# Designing a minibinder for a Ureibacillus hydrolase

The target is a hydrolase from Ureibacillus, or possibly one domain of it.

Target sequence: MAKVYVVTVFDAGEYKTEPWEVIENEFEAYDYAARLNREWAAKGDHSEATVSEHEFESKFEKALKEIEAITRGLGDFNPTYDKIHKIASEALGVNENER

Starting binder: MVSKKTILEIAEYVLDQAKKERKSEEMSVFRLENPDFSKFELAEVARILIRKVGLVPRHSSNSPNFNIGPGEKLVLTPDSMEILEEYIEELERS

Co-folded model of the target and the binder:
Amino acid sequence: MAKVYVVTVFDAGEYKTEPWEVIENEFEAYDYAARLNREWAAKGDHSEATVSEHEFESKFEKALKEIEAITRGLGDFNPTYDKIHKIASEALGVNENER
Amino acid sequence: MVSKKTILEIAEYVLDQAKKERKSEEMSVFRLENPDFSKFELAEVARILIRKVGLVPRHSSNSPNFNIGPGEKLVLTPDSMEILEEYIEELERS
């Protein structure tokens, strides 16, 4: 399961809060929000950014994880299951290569 | 409304906490909790630092709430920490 960081902005002019960006890199997300806040403050704008951390799992990623889990260890019964398991694992980018 | 003295004291505390709680070489993640100050004082100064130095609240949910509650995490990047140091020096001079 990957983590993403959502930069949410309170727009003082519209008086509403909405997501502006979804960023995968934690540092980039916080750096972006920090720069936004400083820029608005310099202009006298009362808009504010904050960052929230979310675990992201697409519908496809979820399906691949289920396939990976179902086929785990079944290669001994049928080589086709081993092949399916490897395909799912590779597609997820889940690097079990540490073994 | 908080006094300039309170702003300075809390800003110095934030800098100290950020240095202690360095999560990575790129940023510090910490909680703003101190029994010497009220929750209102901590929250008010935190909002000042958000605007003055780019302090960023971290939320663990999809909540759009910018309220800084007890135990909420705050984030300072290295650039923002440098600006915080400059802001503290400015407060000391005034």

All structures and binding outcomes here are computed, not measured.

## 1. Met27Leu

Met27, on the binder's first strand, rests against target Glu26 and Tyr30. Predicted binding moves upward with leucine, and this variant becomes the current lead.

Leu27 keeps those partners and adds target Phe27. Its branched, nonpolar side chain probably fits this aromatic patch more snugly than flexible methionine.

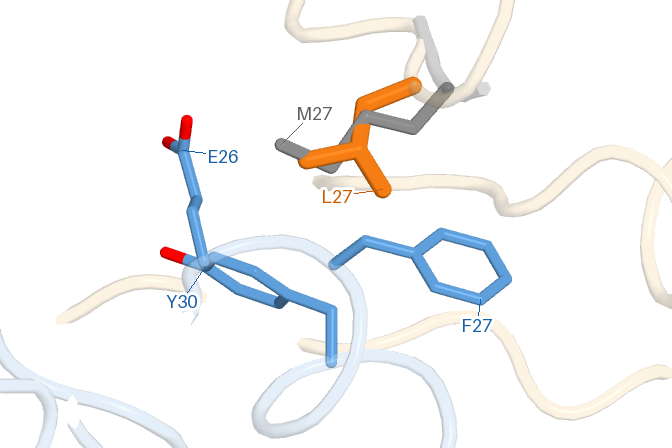
Met27Leu beside target Glu26, Phe27 and Tyr30, with the old side chain gray, the new one orange and target residues blue. In every panel, a dashed line is a polar contact in that particular model; some don't hold up in repeat predictions, and the text doesn't count them.

## 2. Phe66Ala

Binder loop residue Phe66 covers target Val9, Phe10, Glu48, Ala49 and Thr50. Under Phe66Ala, predicted affinity hardly moves, so the lead stands.

Alanine makes no lasting contact, and binder Thr77 leaves target Phe27. The ring apparently contributes little despite touching so much surface.

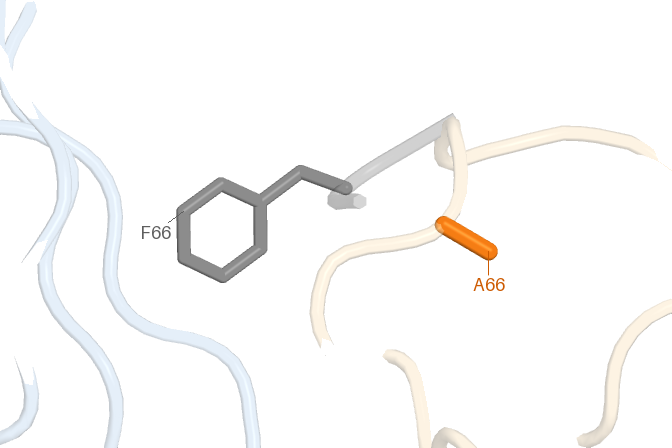
Phe66Ala, with the old binder overlaid on the new pose and no target residue close enough to draw.

## 3. Arg51Ile, Pro78Ala, Asp79Phe and Ser80Ala

Arg51, on the binder's second helix, contacts target Ala41 and His46 and hydrogen-bonds to the Asp45 backbone. On its third helix, Pro78 grazes target Phe27, Asp79 sits near Asp31 and forms a salt bridge with Arg35, and Ser80 hydrogen-bonds to Arg38. Interaction is predicted to be strongly disfavoured, and the lead stays.

No reliable complex emerges. Losing polar links from both helices could explain this, but no single mutation can be blamed.

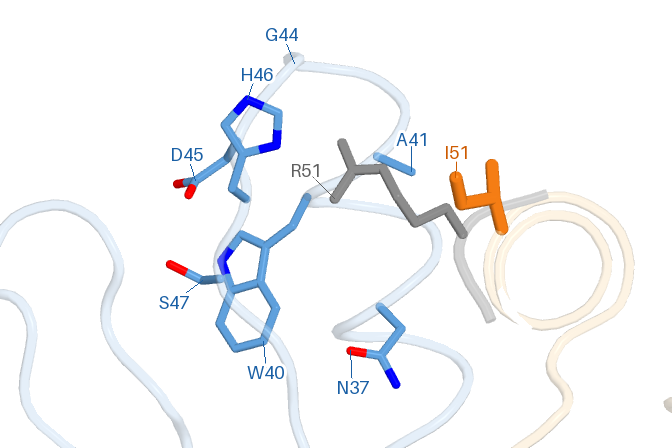
Arg51Ile near target Ala41, Asp45 and His46.

## 4. Arg58Lys

Binder loop residue Arg58 lies against target Tyr30 and pairs with Glu53. Computed binding rises with lysine, giving a new lead.

Lys58 retains both interactions and also bridges to target Glu26, so its charge may sit better between the glutamates. The loop adjusts too: binder Asn62 and Asn65 gain backbone hydrogen bonds with target His54 and Thr50, while Pro57 and His59 lose theirs with Val51.

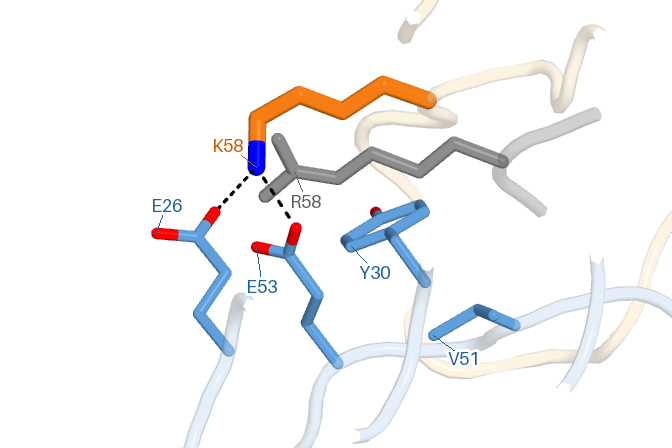
Arg58Lys among target Glu26, Tyr30, Val51 and Glu53.

## 5. Lys52Ser and Ser61Pro

Lys52, on the binder's second helix, skims target Arg38, and loop residue Ser61 brushes Ser52 and Glu53. Under this pair, predicted affinity moves downward, and neither mutation is kept.

Ser52 of the binder has no stable partner, while Pro61 meets target His54. Binder His59 regains its backbone bond to target Val51, but Asn62 and Asn65 lose their newly acquired bonds, which may be the greater cost.

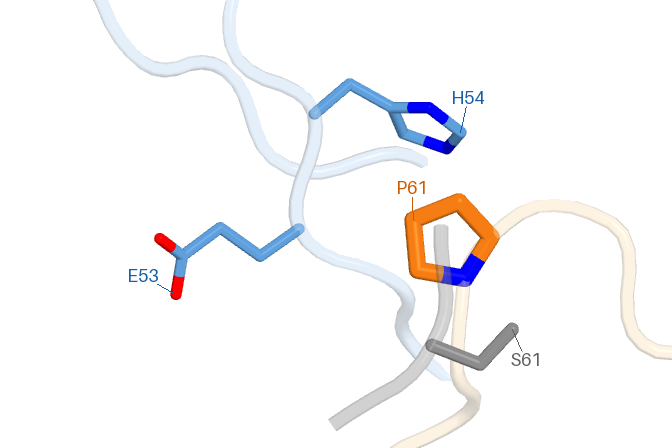
Ser61Pro beside target Glu53 and His54.

## 6. Thr77Asn

Thr77, on the binder's second strand, sits against target Phe27 and Asp31. With asparagine, interaction is expected to be heavily disfavoured, leaving the lead unchanged.

The complex can no longer be modelled with confidence. Threonine's methyl group and strand-favouring branched shape probably suit this aromatic surface better than a polar amide.

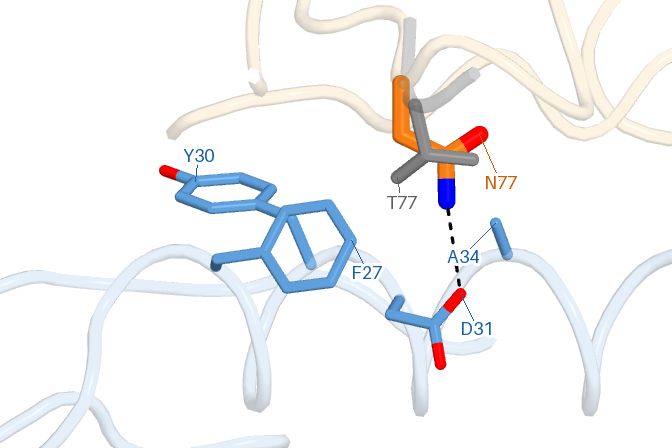
Thr77Asn near target Phe27, Tyr30, Asp31 and Ala34.

## 7. Ser61Pro

Binder Ser61, in light contact with target Ser52 and Glu53, now changes alone. The predicted direction for binding is downward, and the lead holds.

Pro61 again reaches target His54, and again the bonds from binder Asn62 and Asn65 disappear. Proline restricts the backbone and may be incompatible with this particular arrangement of the loop.

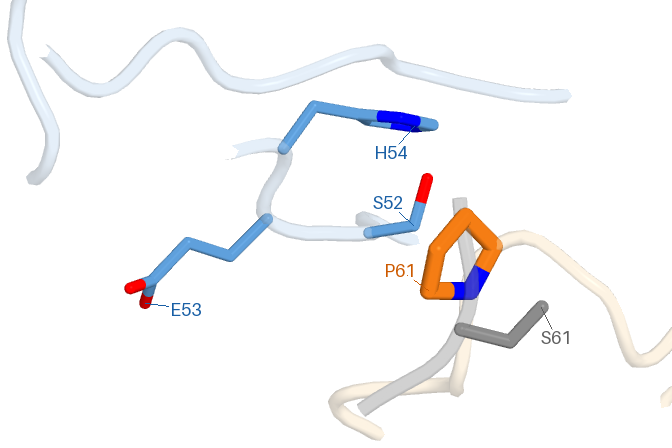
Ser61Pro near target Ser52, Glu53 and His54, with the old binder overlaid on the new pose.

## 8. Pro57Arg and Pro78Ile

Binder Pro57, in the loop, and Pro78, on the third helix, only graze target Tyr30 and Phe27, respectively. Under these mutations, modelled affinity climbs sharply, and both enter the lead.

Arg57 forms a salt bridge with target Glu48, lies against Thr50 and bonds backbone to backbone with Val51. Ile78 has no persistent contact. Elsewhere, binder Arg47 gives up target Glu48, and Lys58 loses target Glu26.

Arginine offers a positive charge and a backbone NH, both absent from proline and well suited to an acidic strand edge. It is the likelier contributor, although neither mutation is tested alone.

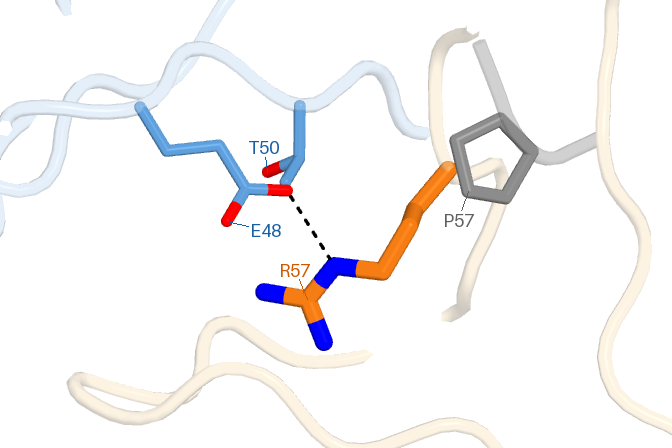
Pro57Arg beside target Glu48 and Thr50.

## 9. Asn62Asp

In the current lead, binder loop residue Asn62 no longer touches the target consistently. Interaction is predicted to be essentially unaffected by aspartate, which is not adopted.

Asp62 also finds no partner, so its charge is probably too far away to matter.

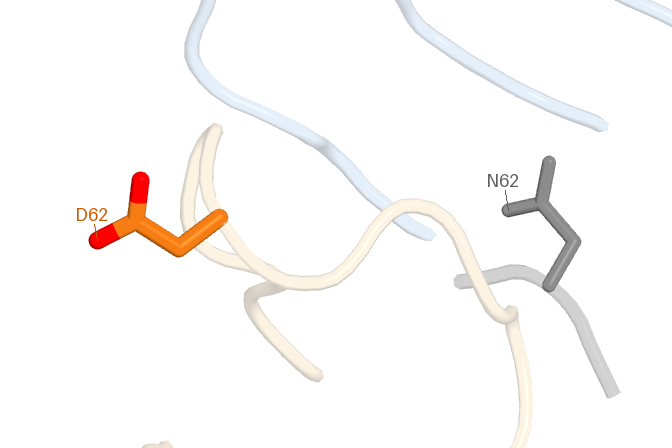
Asn62Asp, with the old binder overlaid on the new pose and no target residue within drawing range.

## 10. Glu25Pro, Pro35Lys, His59Gln and Ser61Pro

Of these binder loop residues, only His59 engages the target steadily, resting on Thr50 and bonding to the Val51 backbone. Predicted binding goes up, and all four mutations are carried forward.

Gln59 preserves those contacts and adds a hydrogen bond to target Thr50. Pro61 meets target His54, while Pro25 and Lys35 stay clear. Proline at 61 may be tolerable now because the Asn62 bond it previously displaced is already gone. Glutamine's amide plausibly helps, but the credit cannot be divided.

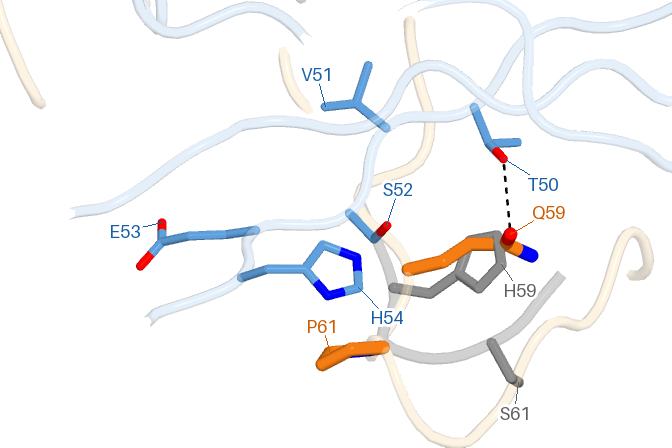
His59Gln and Ser61Pro along target Thr50 through His54.

## 11. Arg51Met and Gly54Asn

Binder Arg51 holds target Ala41, His46 and the Asp45 backbone, while Gly54, in the following loop, skims Ala34 and Arg38. Under this pair, predicted affinity drops steeply, and the lead remains.

Met51 only grazes target Ala41 and loses the hydrogen bond. Asn54 presses against target Ala34 and Arg38, while binder Ile50 and Val53 release target Asn37 and Arg38. Losing arginine and crowding the glycine site could both unseat the helix.

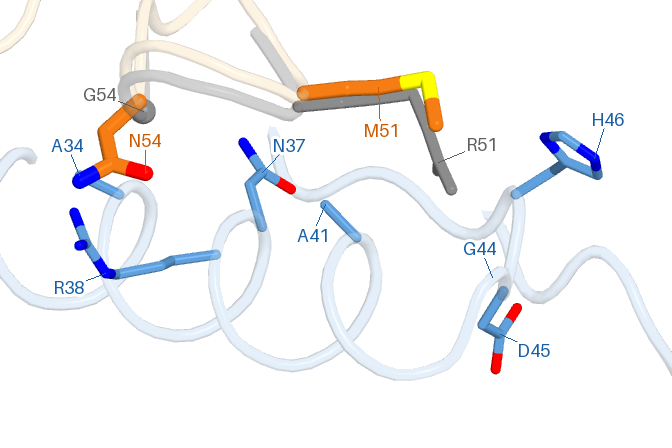
Arg51Met and Gly54Asn near target Ala34, Arg38, Ala41, Asp45 and His46.

## 12. Lys23Arg, Leu27Thr, Val56Asn and Gln59Tyr

Binder Lys23 pairs with target Glu26, and Leu27 contacts Glu26 and Phe27. In the binder's loop, Val56 nestles among target Tyr30, Ala33, Ala34 and Val51, and Gln59 bonds to Thr50 and Val51. Interaction is predicted to be severely disfavoured, so the variant is dropped.

No dependable binding arrangement appears. Placing polar asparagine in valine's nonpolar niche is a plausible cause, though the other mutations may contribute.

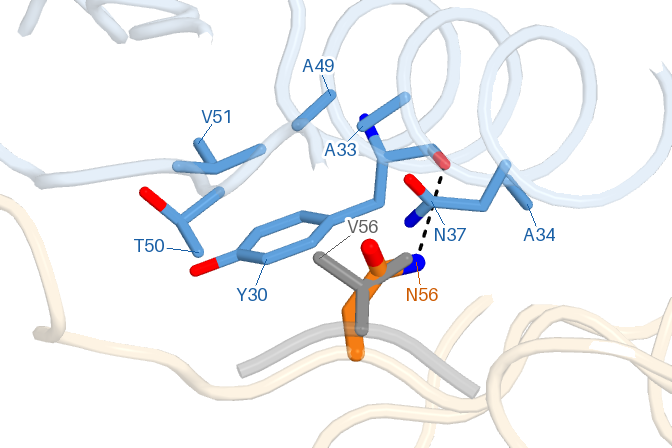
Val56Asn among target Tyr30, Ala33, Ala34 and Val51.

## 13. Asp79Gly

Asp79, on the binder's third helix, lies near target Asp31 and pairs with Arg35. Computed binding shows no clear shift with glycine, and the lead is retained.

Both interactions vanish, as does binder Val56's contact with target Val51. Relief from repulsion may roughly offset the lost attraction.

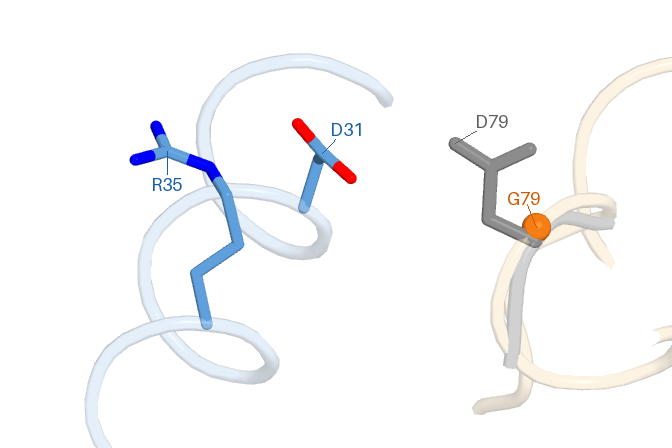
Asp79Gly near target Asp31 and Arg35.

## 14. Val53Leu and Val75Ile

Val53, on the binder's second helix, makes a backbone hydrogen bond with target Arg38, and Val75, on its second strand, touches Tyr30. Under these mutations, expected affinity falls a long way, and neither is kept.

Ile75 still meets target Tyr30, but Leu53 merely brushes Arg38 and Ala41. Binder Ile50 loses target Asn37, and Arg51 loses Ala41 and Asp45. Extra bulk at either site may push the helix away.

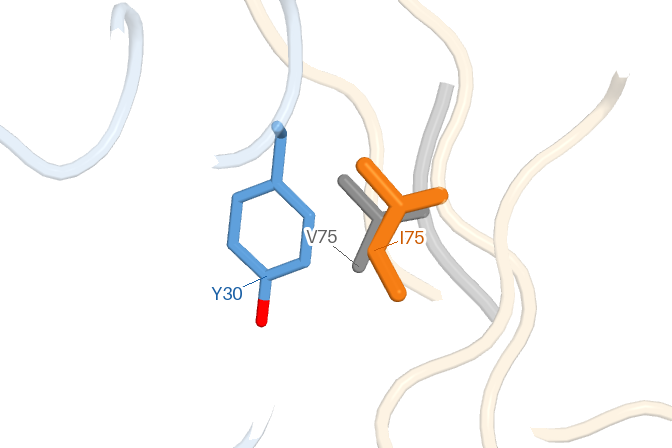
Val75Ile beside target Tyr30.

## 15. Leu55Phe and Gln59Ala

Binder loop residue Leu55 grazes target Asn37, while Gln59 engages Thr50 and the Val51 backbone. Interaction is predicted to be disfavoured, so the lead continues.

Phe55 makes similarly faint contact. Ala59 keeps the backbone bond but loses target Thr50, suggesting that a longer polar side chain is useful here, although this mutation is not isolated.

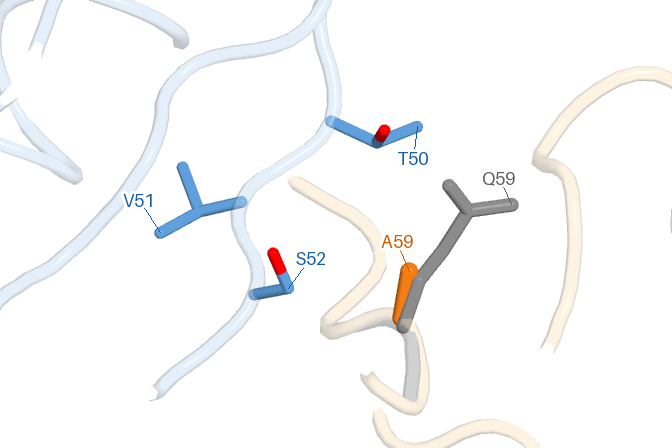
Gln59Ala near target Thr50, Val51 and Ser52.

## 16. Leu27Val and Leu55Tyr

Binder Leu27 rests against target Glu26 and Phe27, and Leu55 skims Asn37. Predicted binding declines sharply, and the lead is unchanged.

Val27 loses steady contact, and Tyr55 gains none. Binder Lys23 also releases target Glu26, and binder Glu26 leaves target Phe27. Valine may be too short to secure this edge, though tyrosine could share the blame.

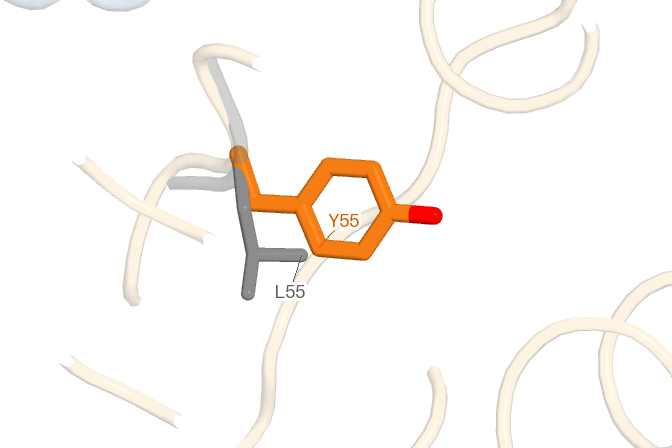
Leu55Tyr, with no target residue near enough to draw.

## 17. Arg51Val

Binder Arg51, which reaches target Ala41, His46 and the Asp45 backbone, changes alone. Under Arg51Val, predicted affinity moves downward, so arginine stays.

Valine retains only target Ala41. Like the isoleucine and methionine tried here, it has no side-chain hydrogen-bond donor, which suggests that arginine's polar tip matters.

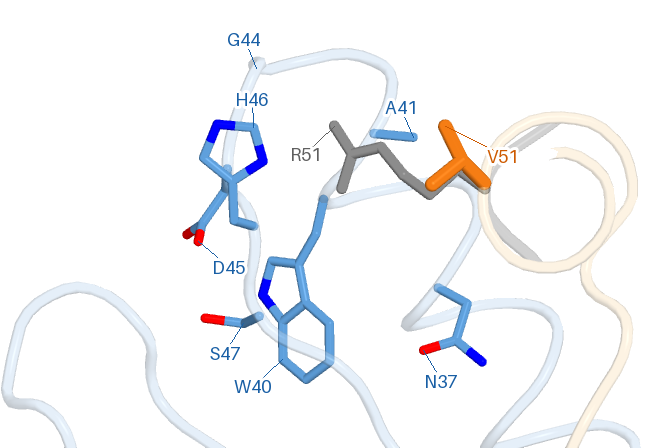
Arg51Val near target Ala41, Asp45 and His46.

## What this target wants from a binder

The best design is variant 10, predicted to bind far better than the start, with a confidently modelled interface. It carries Glu25Pro, Met27Leu, Pro35Lys, Pro57Arg, Arg58Lys, His59Gln, Ser61Pro and Pro78Ile.

Final binder: MVSKKTILEIAEYVLDQAKKERKSPELSVFRLENKDFSKFELAEVARILIRKVGLVRKQSPNSPNFNIGPGEKLVLTIDSMEILEEYIEELERS

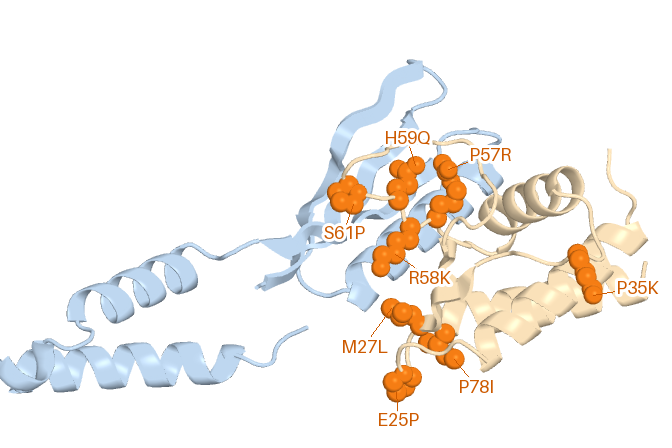
The final complex, with the target pale blue, the binder pale orange and side chains that differ from the start shown as orange spheres.

Along the target's strand, the predictions favour a binder loop with backbone bonds to Val51. Arginine at binder position 57 and lysine at 58 complement target Glu48 and Glu53, while glutamine at 59 bonds to Thr50.

Against the target's helix, they favour compact, largely nonpolar side chains: binder Leu27, Val56, Val75 and Thr77 cover the surface around target Phe27 and Tyr30. Farther along, binder Arg51 reaches the target's Asp45 backbone, and Val53 and Ser80 bond to target Arg38.

The predictions argue most directly against asparagine at binder position 77 and a short nonpolar residue at 51. Combined mutations also suggest avoiding shorter residues at 27, a polar one at 56, alanine at 59, and added bulk at 53, 54, 55 or 75. Positions 62, 66 and 79 tolerate the single changes tried, while proline at 61 appears to depend on its surroundings.